# Tuning an antibody Fv against an FkbM family methyltransferase

The starting design is an antibody Fv that sits against a largely helical surface of an FkbM family methyltransferase from Pseudomonadota, with the heavy chain supplying most of the interface. The structures described here, and every verdict on whether a mutation strengthens, weakens or maintains binding, come from computation rather than measurement.

The target sequence, which may be one domain of the protein: MWLTEALAATLRPGMVFADVGANLGYFTLLAADLVGSQGRVHAFEPNPPIAGRLRRSVQVNGFAERVSLHECGLSDV

The starting design: VH: DVQLKQSGSSLVQPSQSLSVTCTVSGFSLGFINVHWVRQSPGKGLEWLGVIYNLGSTDYNAAFISRLSITKDNSKSQVFFKMNSLQARDTAIYYCARSDYDIESEILRVYWGQGTSVTVSS VL: DIQVTQTPSSLSASLGGKVTITCKTSQDIDYAVAWYQHKPGKGPRLLIHYASTLAPGIPSRFSGSGSGRDYSFSISNLEPEDIATYYCLQFYGRSTFGGGTKLEIK

The predicted pose of the binder on its target:
């Protein structure tokens, strides 16, 4: 996939990356790996059921401390 | 059919290094994470570290100063190196692959056969 | 790193009975716990992941529950093959195994 190769060519350890419309987290997880333990990924996913599954995937893959998940919860008001 | 085969040192003198190679068949290392775990008589199971599919690592804080995990994707090999071994490091060392399917949310874990390491003293 | 306290360290129970093992963590881990069975001479076997989800091929007499910092694992209808040491593993941060529970069957 061309986008995977583009991420690998541009992201480096320590960088901060924003994944807007993260969905189930394909790019969130790749970016978390590439930026390493000193980097940060901000993942934005407005759909609550999908954001819940994204959170689980981030945790199961060991990236809970590298990834800041921003999900849709504001519609409750 | 995924297999992890381990090769490397099994008898180590105090203060020397342990090197173990984990060869993974059935998948490219670019799509899997490889963990290292040991089982010792006194402490049971201990997680040592992981190398992720694109090459970043995390290490158990107690081992980070003497542990290095690297890989060569073209050879499908993961390299575990731990320096400055002491008698308390006598254990069975395992590599393990975890595979999480985002769609089904099913986790599968596959283990190497283990490398029994004795640190003579 | 996140501390994990697993209790009890050993159990003795009868065939057909039920046992429960608990793990407590030093911080909220949001269901990021797995349970493993370990027998001498073999690699660990995943039984439960993400607190309550049964791993493929694992009998339903194994179960898990909990939230926050408190998680439980149970085996019902104990069989002789269940003689093993059981471990929880937190994977929210850098992974940490619990101390293990040796299960004996009378």
């Amino acid at each position: 996939m061309w986008l995977t190769e583009a991420l690998a060519a541009t992201l480096r350890p320590g960088m901060v990356f924003a994944d807007v419309g993260a969905n189930l987290g394909y790019f969130t997880l790749l970016a978390a790996d590439l930026v390493g333990s000193q980097g940060r990924v901000h993942a934005f996913e407005p759909n609550p059921p999908i954001a819940g599954r994204l959170r689980r995937s981030v945790q199961v893959n060991g990236f809970a401390e590298r990834v800041s998940l921003h999900e849709c919860g504001l519609s409750d008001v | 059919d995924v297999q992890l085969k381990q090769s490397g040192s099994s008898l180590v003198q105090p203060s020397q290094s342990l090197s173990v190679t984990c060869t993974v068949s059935g998948f490219s290392l670019g799509f899997i994470n490889v963990h290292w775990v040991r089982q010792s008589p006194g402490k049971g199971l201990e997680w040592l570290g992981v190398i992720y599919n694109l090459g970043s690592t995390d290490y158990n804080a107690a081992f980070i100063s003497r542990l290095s995990i690297t890989k060569d994707n073209s050879k499908s090999q993961v390299f575990f190196k731990m320096n400055s071994l002491q008698a308390r490091d006598t254990a069975i060392y395992y590599c393990a692959r975890s595979d999480y399917d985002i769609e089904s949310e099913i986790l599968r874990v596959y283990w190497g056969q283990g490398t029994s390491v004795t640190v003579s003293s | 790193d996140i501390q994990v306290t697993q209790t009890p360290s050993s159990l003795s129970a009868s065939l057909g009975g039920k046992v429960t093992i608990t793990c407590k963590t030093s911080q909220d881990i949001d269901y990021a716990v797995a349970w493993y069975q370990h027998k001498p001479g073999k690699g660990p076997r995943l039984l439960i992941h993400y607190a309550s989800t049964l791993a493929p091929g694992i009998p339903s007499r194994f179960s898990g529950s909990g939230s926050g910092r408190d998680y439980s694992f149970s085996i019902s209808n104990l069989e002789p093959e269940d003689i093993a040491t059981y471990y929880c593993l937190q994977f929210y941060g850098r992974s940490t195994f619990g101390g293990g529970t040796k299960l004996e069957i009378k």

Residues are numbered sequentially along each chain, not by an antibody scheme. In CDR-H2, heavy Tyr52, Asn53, Leu54 and Ser56 gather around target Asp33, while heavy Asp58 forms a salt bridge with target Arg66. In CDR-H3, heavy Tyr100 and Leu107 rest against target Val60, and heavy Glu105 pairs with target Arg53 and Arg56. The light chain adds contacts around target Gln59. Each mutant is built on the best design so far, called the baseline, and compared with it.

1. Heavy Tyr100 lies against target Ser57 and Val60, so what does heavy Y100S do? Predicted affinity decreases sharply, and the mutation is dropped. The mutant cannot be placed reliably on the target, so its contacts are unknown. Serine keeps a hydroxyl but is probably too small to cover the helix as the aromatic ring does.

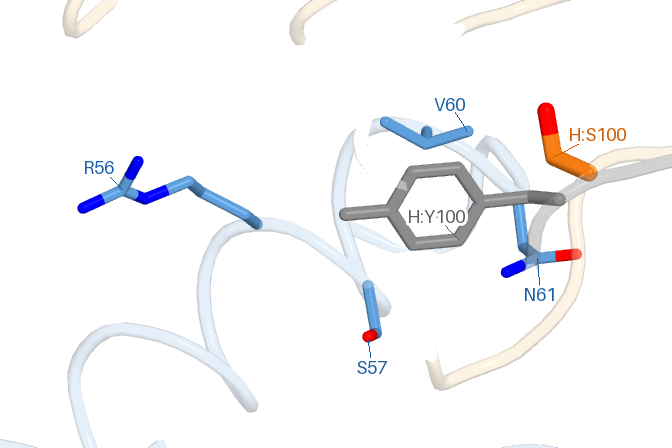
Heavy Y100S is shown with the old side chain in gray, the new one in orange, and target Arg56, Ser57, Val60 and Asn61 in blue. The close-ups each come from a single predicted structure, whose polar contacts are dashed; the text goes by what most predictions agree on, which may be fewer bonds.

2. What follows from heavy N33D, at a CDR-H1 asparagine that only grazes target Asn61? The mutant comes out far behind in the prediction and is set aside. No trustworthy pose emerges. Because aspartate is nearly the same shape as asparagine, the likely cause is its negative charge or the loss of the amide as a hydrogen-bond donor.

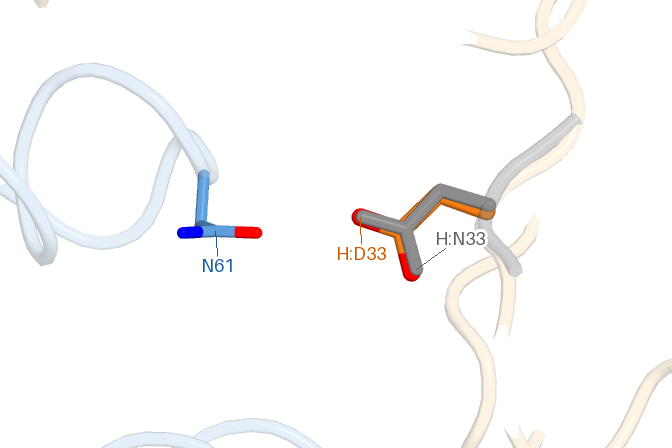
Heavy N33D is laid onto the earlier design's pose, beside target Asn61.

3. Heavy Leu107 in CDR-H3 touches target Val60, so how does heavy L107P fare? It is expected to hurt, and leucine stays. The binding geometry is too uncertain to read, but proline may both reduce the nonpolar contact and restrict the loop's backbone.

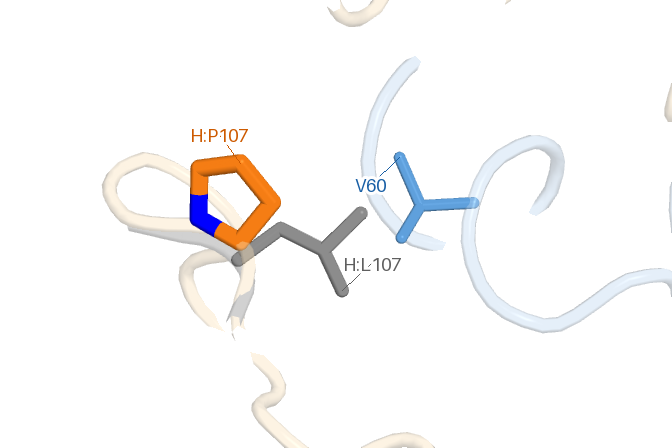
Heavy L107P appears with target Val60.

4. What happens with heavy L54N/light F91D? Heavy Leu54 contacts target Leu30, Asp33 and Leu34, and its backbone hydrogen-bonds to that aspartate. Light Phe91, in CDR-L3, leans on target Gln59 and Val60. Predicted affinity decreases greatly, and neither mutation is kept. There is no dependable pose to inspect. Putting polar groups into both nonpolar contacts may be costly, but this mutant cannot divide the blame between them.

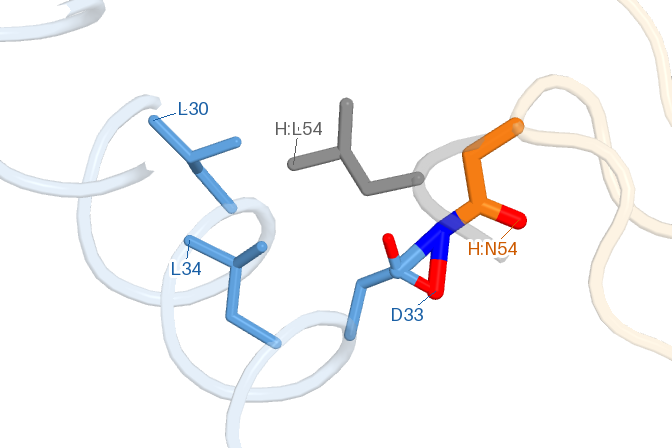
Heavy L54N is drawn with target Leu30, Asp33 and Leu34.

5. Heavy Tyr52 rests on target Asp33 and Phe63, so what is the effect of heavy Y52V? The prediction is about level, and the baseline keeps tyrosine. Valine reaches the same residues. Heavy Phe31 now meets target Leu29 and heavy Asn33 hydrogen-bonds to target Asn61, while heavy Asp58 loses its salt bridge to target Arg66. These shifts may roughly cancel.

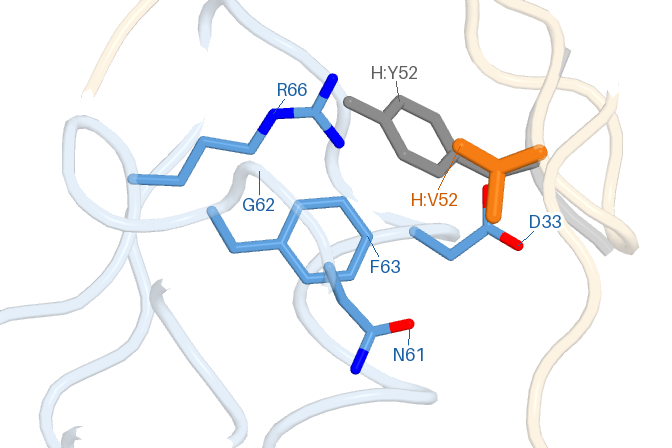
Heavy Y52V is shown among target Asp33, Asn61, Gly62, Phe63 and Arg66.

6. How does heavy N33R fare, replacing the asparagine that just brushes target Asn61? It comes out ahead in the prediction and becomes the baseline. Arginine lies against target Asn61 and hydrogen-bonds to it, and heavy Tyr52 gains contact with target Arg66. A long, positive hydrogen-bond donor seems to suit a spot where asparagine hardly reaches, which also fits the poor result with aspartate.

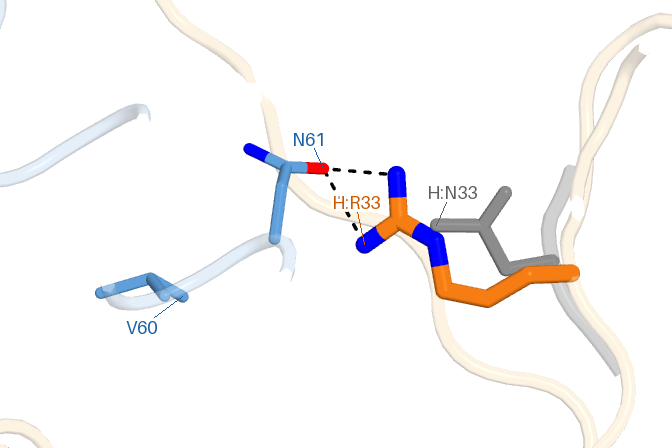
Heavy N33R appears beside target Val60 and Asn61.

7. What does heavy L54N do alone, now that the leucine touches target Asp33 and Leu34 and bonds to the former through its backbone? Predicted affinity decreases, so leucine remains. Asparagine trades those contacts for a hydrogen bond to the backbone of target Leu34. Neighboring residues gain contacts, but heavy Ser56 loses hydrogen bonds to target Asp33 and Arg66. An amide beside a nonpolar target residue may not recover the cost of shedding its water.

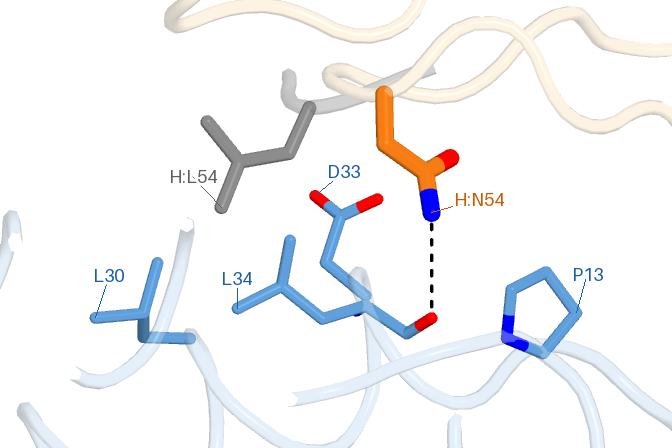
Heavy L54N is shown with target Pro13, Leu30, Asp33 and Leu34.

8. What if heavy L54G removes that same side chain from target Asp33 and Leu34 altogether? Predicted affinity is essentially unchanged, and the baseline stands. Glycine retains the backbone hydrogen bond to target Asp33. Heavy Ser56 loses the same bonds as in the asparagine mutant, so their loss alone is unlikely to explain that result. Having no side chain here appears easier to accommodate than having a polar one.

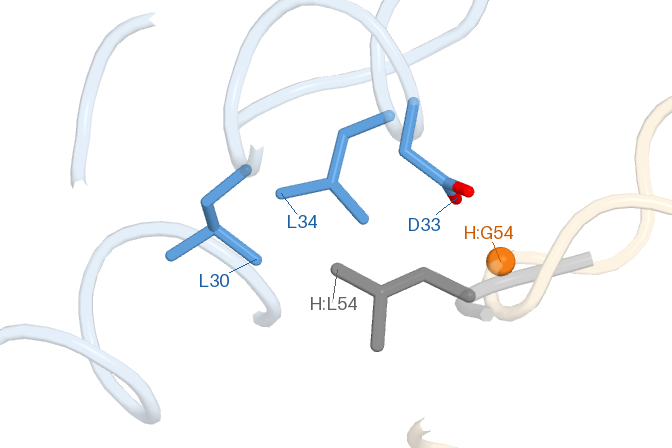
Heavy L54G is drawn beside target Leu30, Asp33 and Leu34.

9. Heavy Ser56 sits against target Asp33 and hydrogen-bonds to it and to target Arg66, so what comes of heavy S56I? The mutation is expected to hurt and is not kept. Isoleucine touches target Pro13 instead, and heavy Leu54 no longer rests against target Asp33. Since the glycine mutant gives up much of the serine's bonding without a penalty, the branched bulk of isoleucine may matter more than the missing hydroxyl.

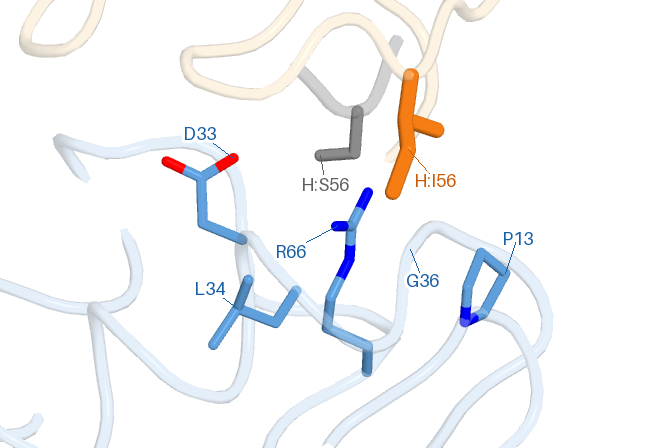
Heavy S56I appears with target Pro13, Asp33, Leu34, Gly36 and Arg66.

10. How does light F91Y affect the design, given that the phenyl ring lies on target Gln59 and Val60? The mutant runs about even in the prediction and is not adopted. Tyrosine touches the same residues, although light Tyr50 loses its packing against target Gln59. The added hydroxyl seems to fit without finding a useful partner.

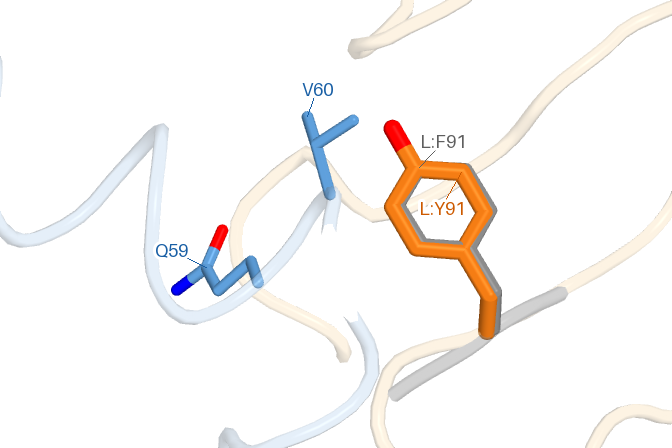
Light F91Y is shown with target Gln59 and Val60.

11. What does heavy L54E do in place of the leucine that contacts target Asp33 and Leu34? It comes out behind in the prediction, leaving the baseline as it is. Glutamate touches target Leu34, but the backbone hydrogen bonds from heavy positions 53 and 54 to target Asp33 disappear, even as heavy Arg33 gains a salt bridge to it. Repulsion between the acids may contribute, and the asparagine result suggests a broader cost for polar side chains here.

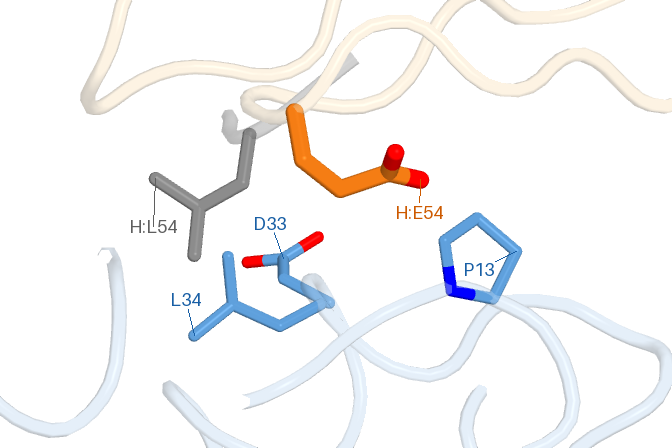
Heavy L54E is drawn with target Pro13, Asp33 and Leu34, with the old binder laid onto the new pose.

12. Heavy Glu105 forms salt bridges with target Arg53 and Arg56, so what happens when heavy E105D shortens it? Predicted affinity holds about steady, and glutamate is retained. Aspartate pairs only with target Arg56. Meanwhile heavy Glu103 exchanges its backbone hydrogen bond to target Arg53 for a salt bridge, and heavy Ile102 settles against target Arg53 and Ser57. The neighboring acid probably compensates for the shorter reach.

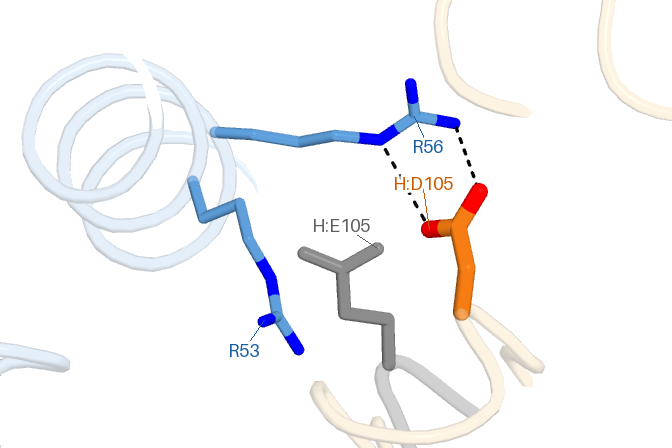
Heavy E105D appears with target Arg53 and Arg56.

13. What is the result of heavy G30S/N53L? Heavy Gly30 in CDR-H1 has no lasting contact with the target, while heavy Asn53 bonds through its backbone to target Asp33. Predicted affinity increases, and both mutations join heavy N33R in the baseline. Heavy Ser30 also lacks a stable contact, whereas heavy Leu53 lies against target Asp33 and Leu34. Heavy Arg33 gains a salt bridge to target Asp33 and shifts its packing from target Asn61 to Phe63, while heavy Leu54 loses its backbone hydrogen bond. The new leucine contacts and the salt bridge are a plausible explanation, but neither mutation is tested alone.

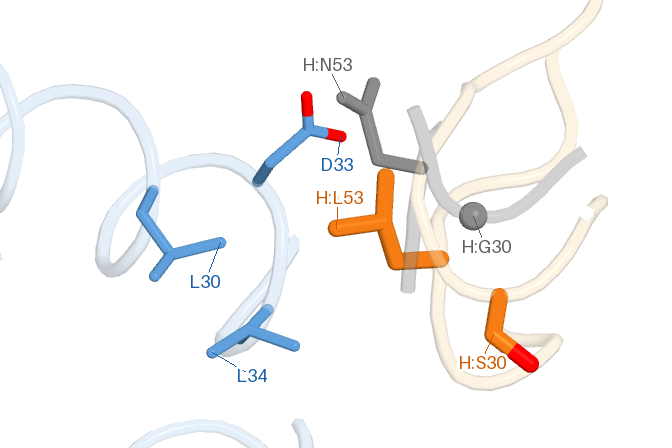
Heavy G30S/N53L is shown with target Leu30, Asp33 and Leu34, with the old binder laid onto the new pose.

14. How does heavy T57P/Y100P fare? Heavy Thr57 in CDR-H2 only skims target Ser37, while heavy Tyr100 covers target Ser57, Val60 and Asn61 and hydrogen-bonds to the first of these. The pair is expected to hurt badly and is discarded. The mutant has no reliable placement. Loss of the ring would fit the result of heavy Y100S, although either proline could also distort its loop.

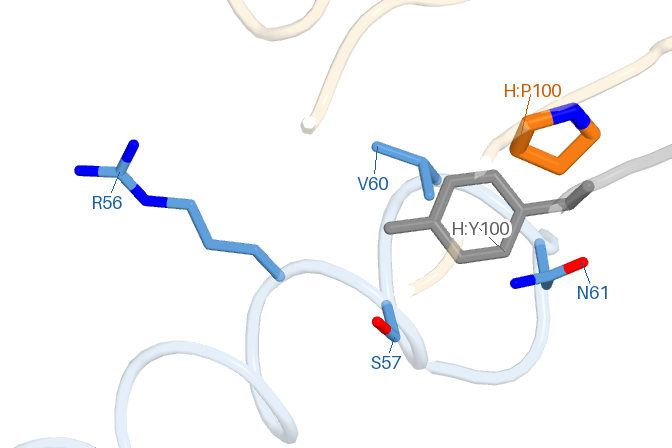
Heavy Y100P is drawn with target Arg56, Ser57, Val60 and Asn61.

15. What about heavy Y52F/L107A? Heavy Tyr52 now touches target Gly36 and Arg66, hydrogen-bonding to the arginine, and heavy Leu107 still meets target Val60. The mutant comes out far behind in the prediction, so the baseline holds. Phenylalanine contacts target Gly62, Phe63 and Arg66 without the hydrogen bond, and alanine makes no consistent contact. Despite some gains nearby, heavy Arg33 loses its salt bridge and its bond to the backbone of target Asn61. The earlier tolerance of heavy Y52V and the cost of heavy L107P cast suspicion on the alanine, but those mutants have a different baseline, and either mutation could contribute.

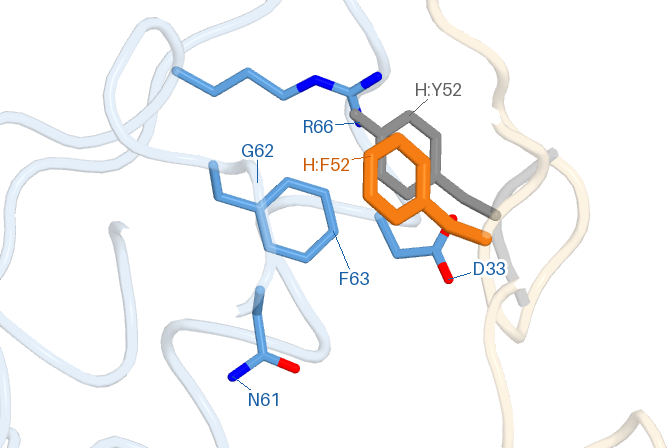
Heavy Y52F appears with target Asp33, Asn61, Gly62, Phe63 and Arg66, with the old binder laid onto the new pose.

16. Light Tyr31 in CDR-L1 has no persistent contact with the target, so what does light Y31K do? The prediction shows no clear difference, and tyrosine stays. Lysine does not engage the target either, which probably explains why the added charge matters so little.

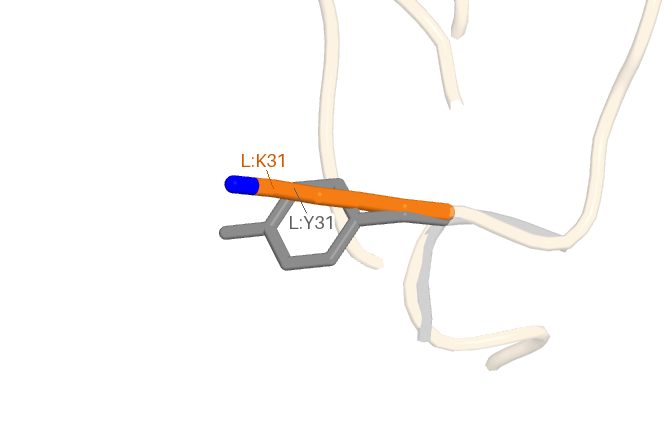
Light Y31K is shown with no target residue close enough to be drawn.

17. What happens when light F91N replaces the ring resting on target Gln59 and Val60? The mutation is expected to help and enters the baseline. Asparagine gives up the packing and hydrogen-bonds to the backbone of target Val60. A small neutral amide may satisfy a backbone group that neither aromatic residue bonds to. Aspartate is similar in size but charged and unable to donate such a bond, though its own effect is unknown because it appears only alongside heavy L54N.

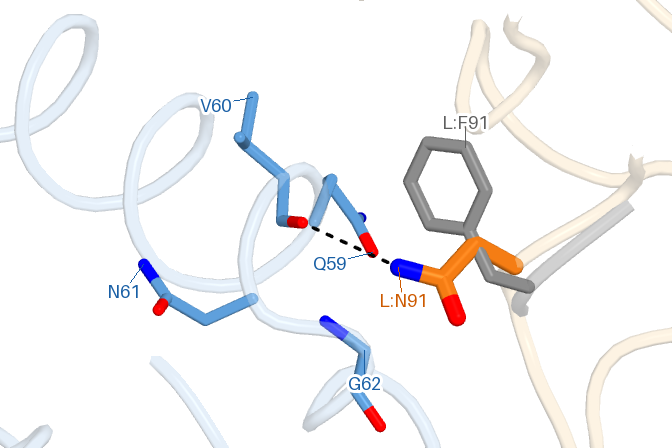
Light F91N is drawn with target Gln59, Val60, Asn61 and Gly62.

The best design overall carries heavy G30S/N33R/N53L and light F91N. It comes out far ahead of the starting design in the prediction, and its interface is modelled with confidence.

The final design: VH: DVQLKQSGSSLVQPSQSLSVTCTVSGFSLSFIRVHWVRQSPGKGLEWLGVIYLLGSTDYNAAFISRLSITKDNSKSQVFFKMNSLQARDTAIYYCARSDYDIESEILRVYWGQGTSVTVSS VL: DIQVTQTPSSLSASLGGKVTITCKTSQDIDYAVAWYQHKPGKGPRLLIHYASTLAPGIPSRFSGSGSGRDYSFSISNLEPEDIATYYCLQNYGRSTFGGGTKLEIK

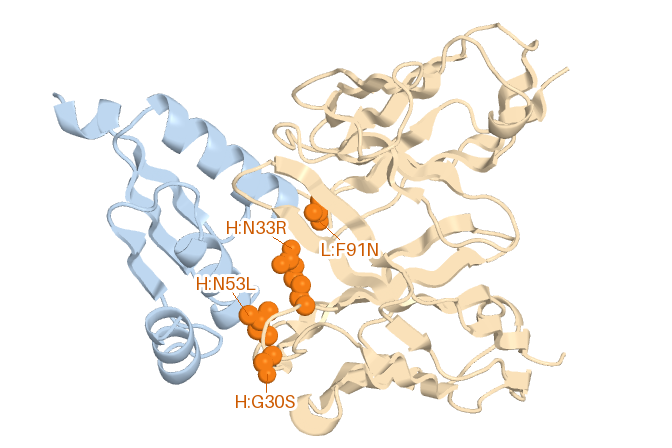
The whole final complex is shown with the target in pale blue, the binder in pale orange, and the side chains that differ from the start as orange spheres.

Against this target, the predictions favor substantial nonpolar cover around target Val60, from an aromatic ring at heavy 100 and probably a leucine at heavy 107, together with a neutral amide at light 91 that bonds to the valine's backbone. They also favor arginine at heavy 33, which reaches target Asp33, Asn61 and Phe63. CDR-H3 acids meet target Arg53 and Arg56, and either glutamate or aspartate serves at heavy 105.

Near target Leu34, the preferred design has leucine at heavy 53, introduced together with serine at heavy 30. On the baselines tested, leucine or glycine suits heavy 54, a small serine suits heavy 56, and heavy 52 accepts valine as well as tyrosine. The predictions argue against aspartate at heavy 33, asparagine or glutamate at heavy 54, branched bulk at heavy 56, and small residues or prolines at heavy 100 and 107, although some of that last evidence comes from paired mutations.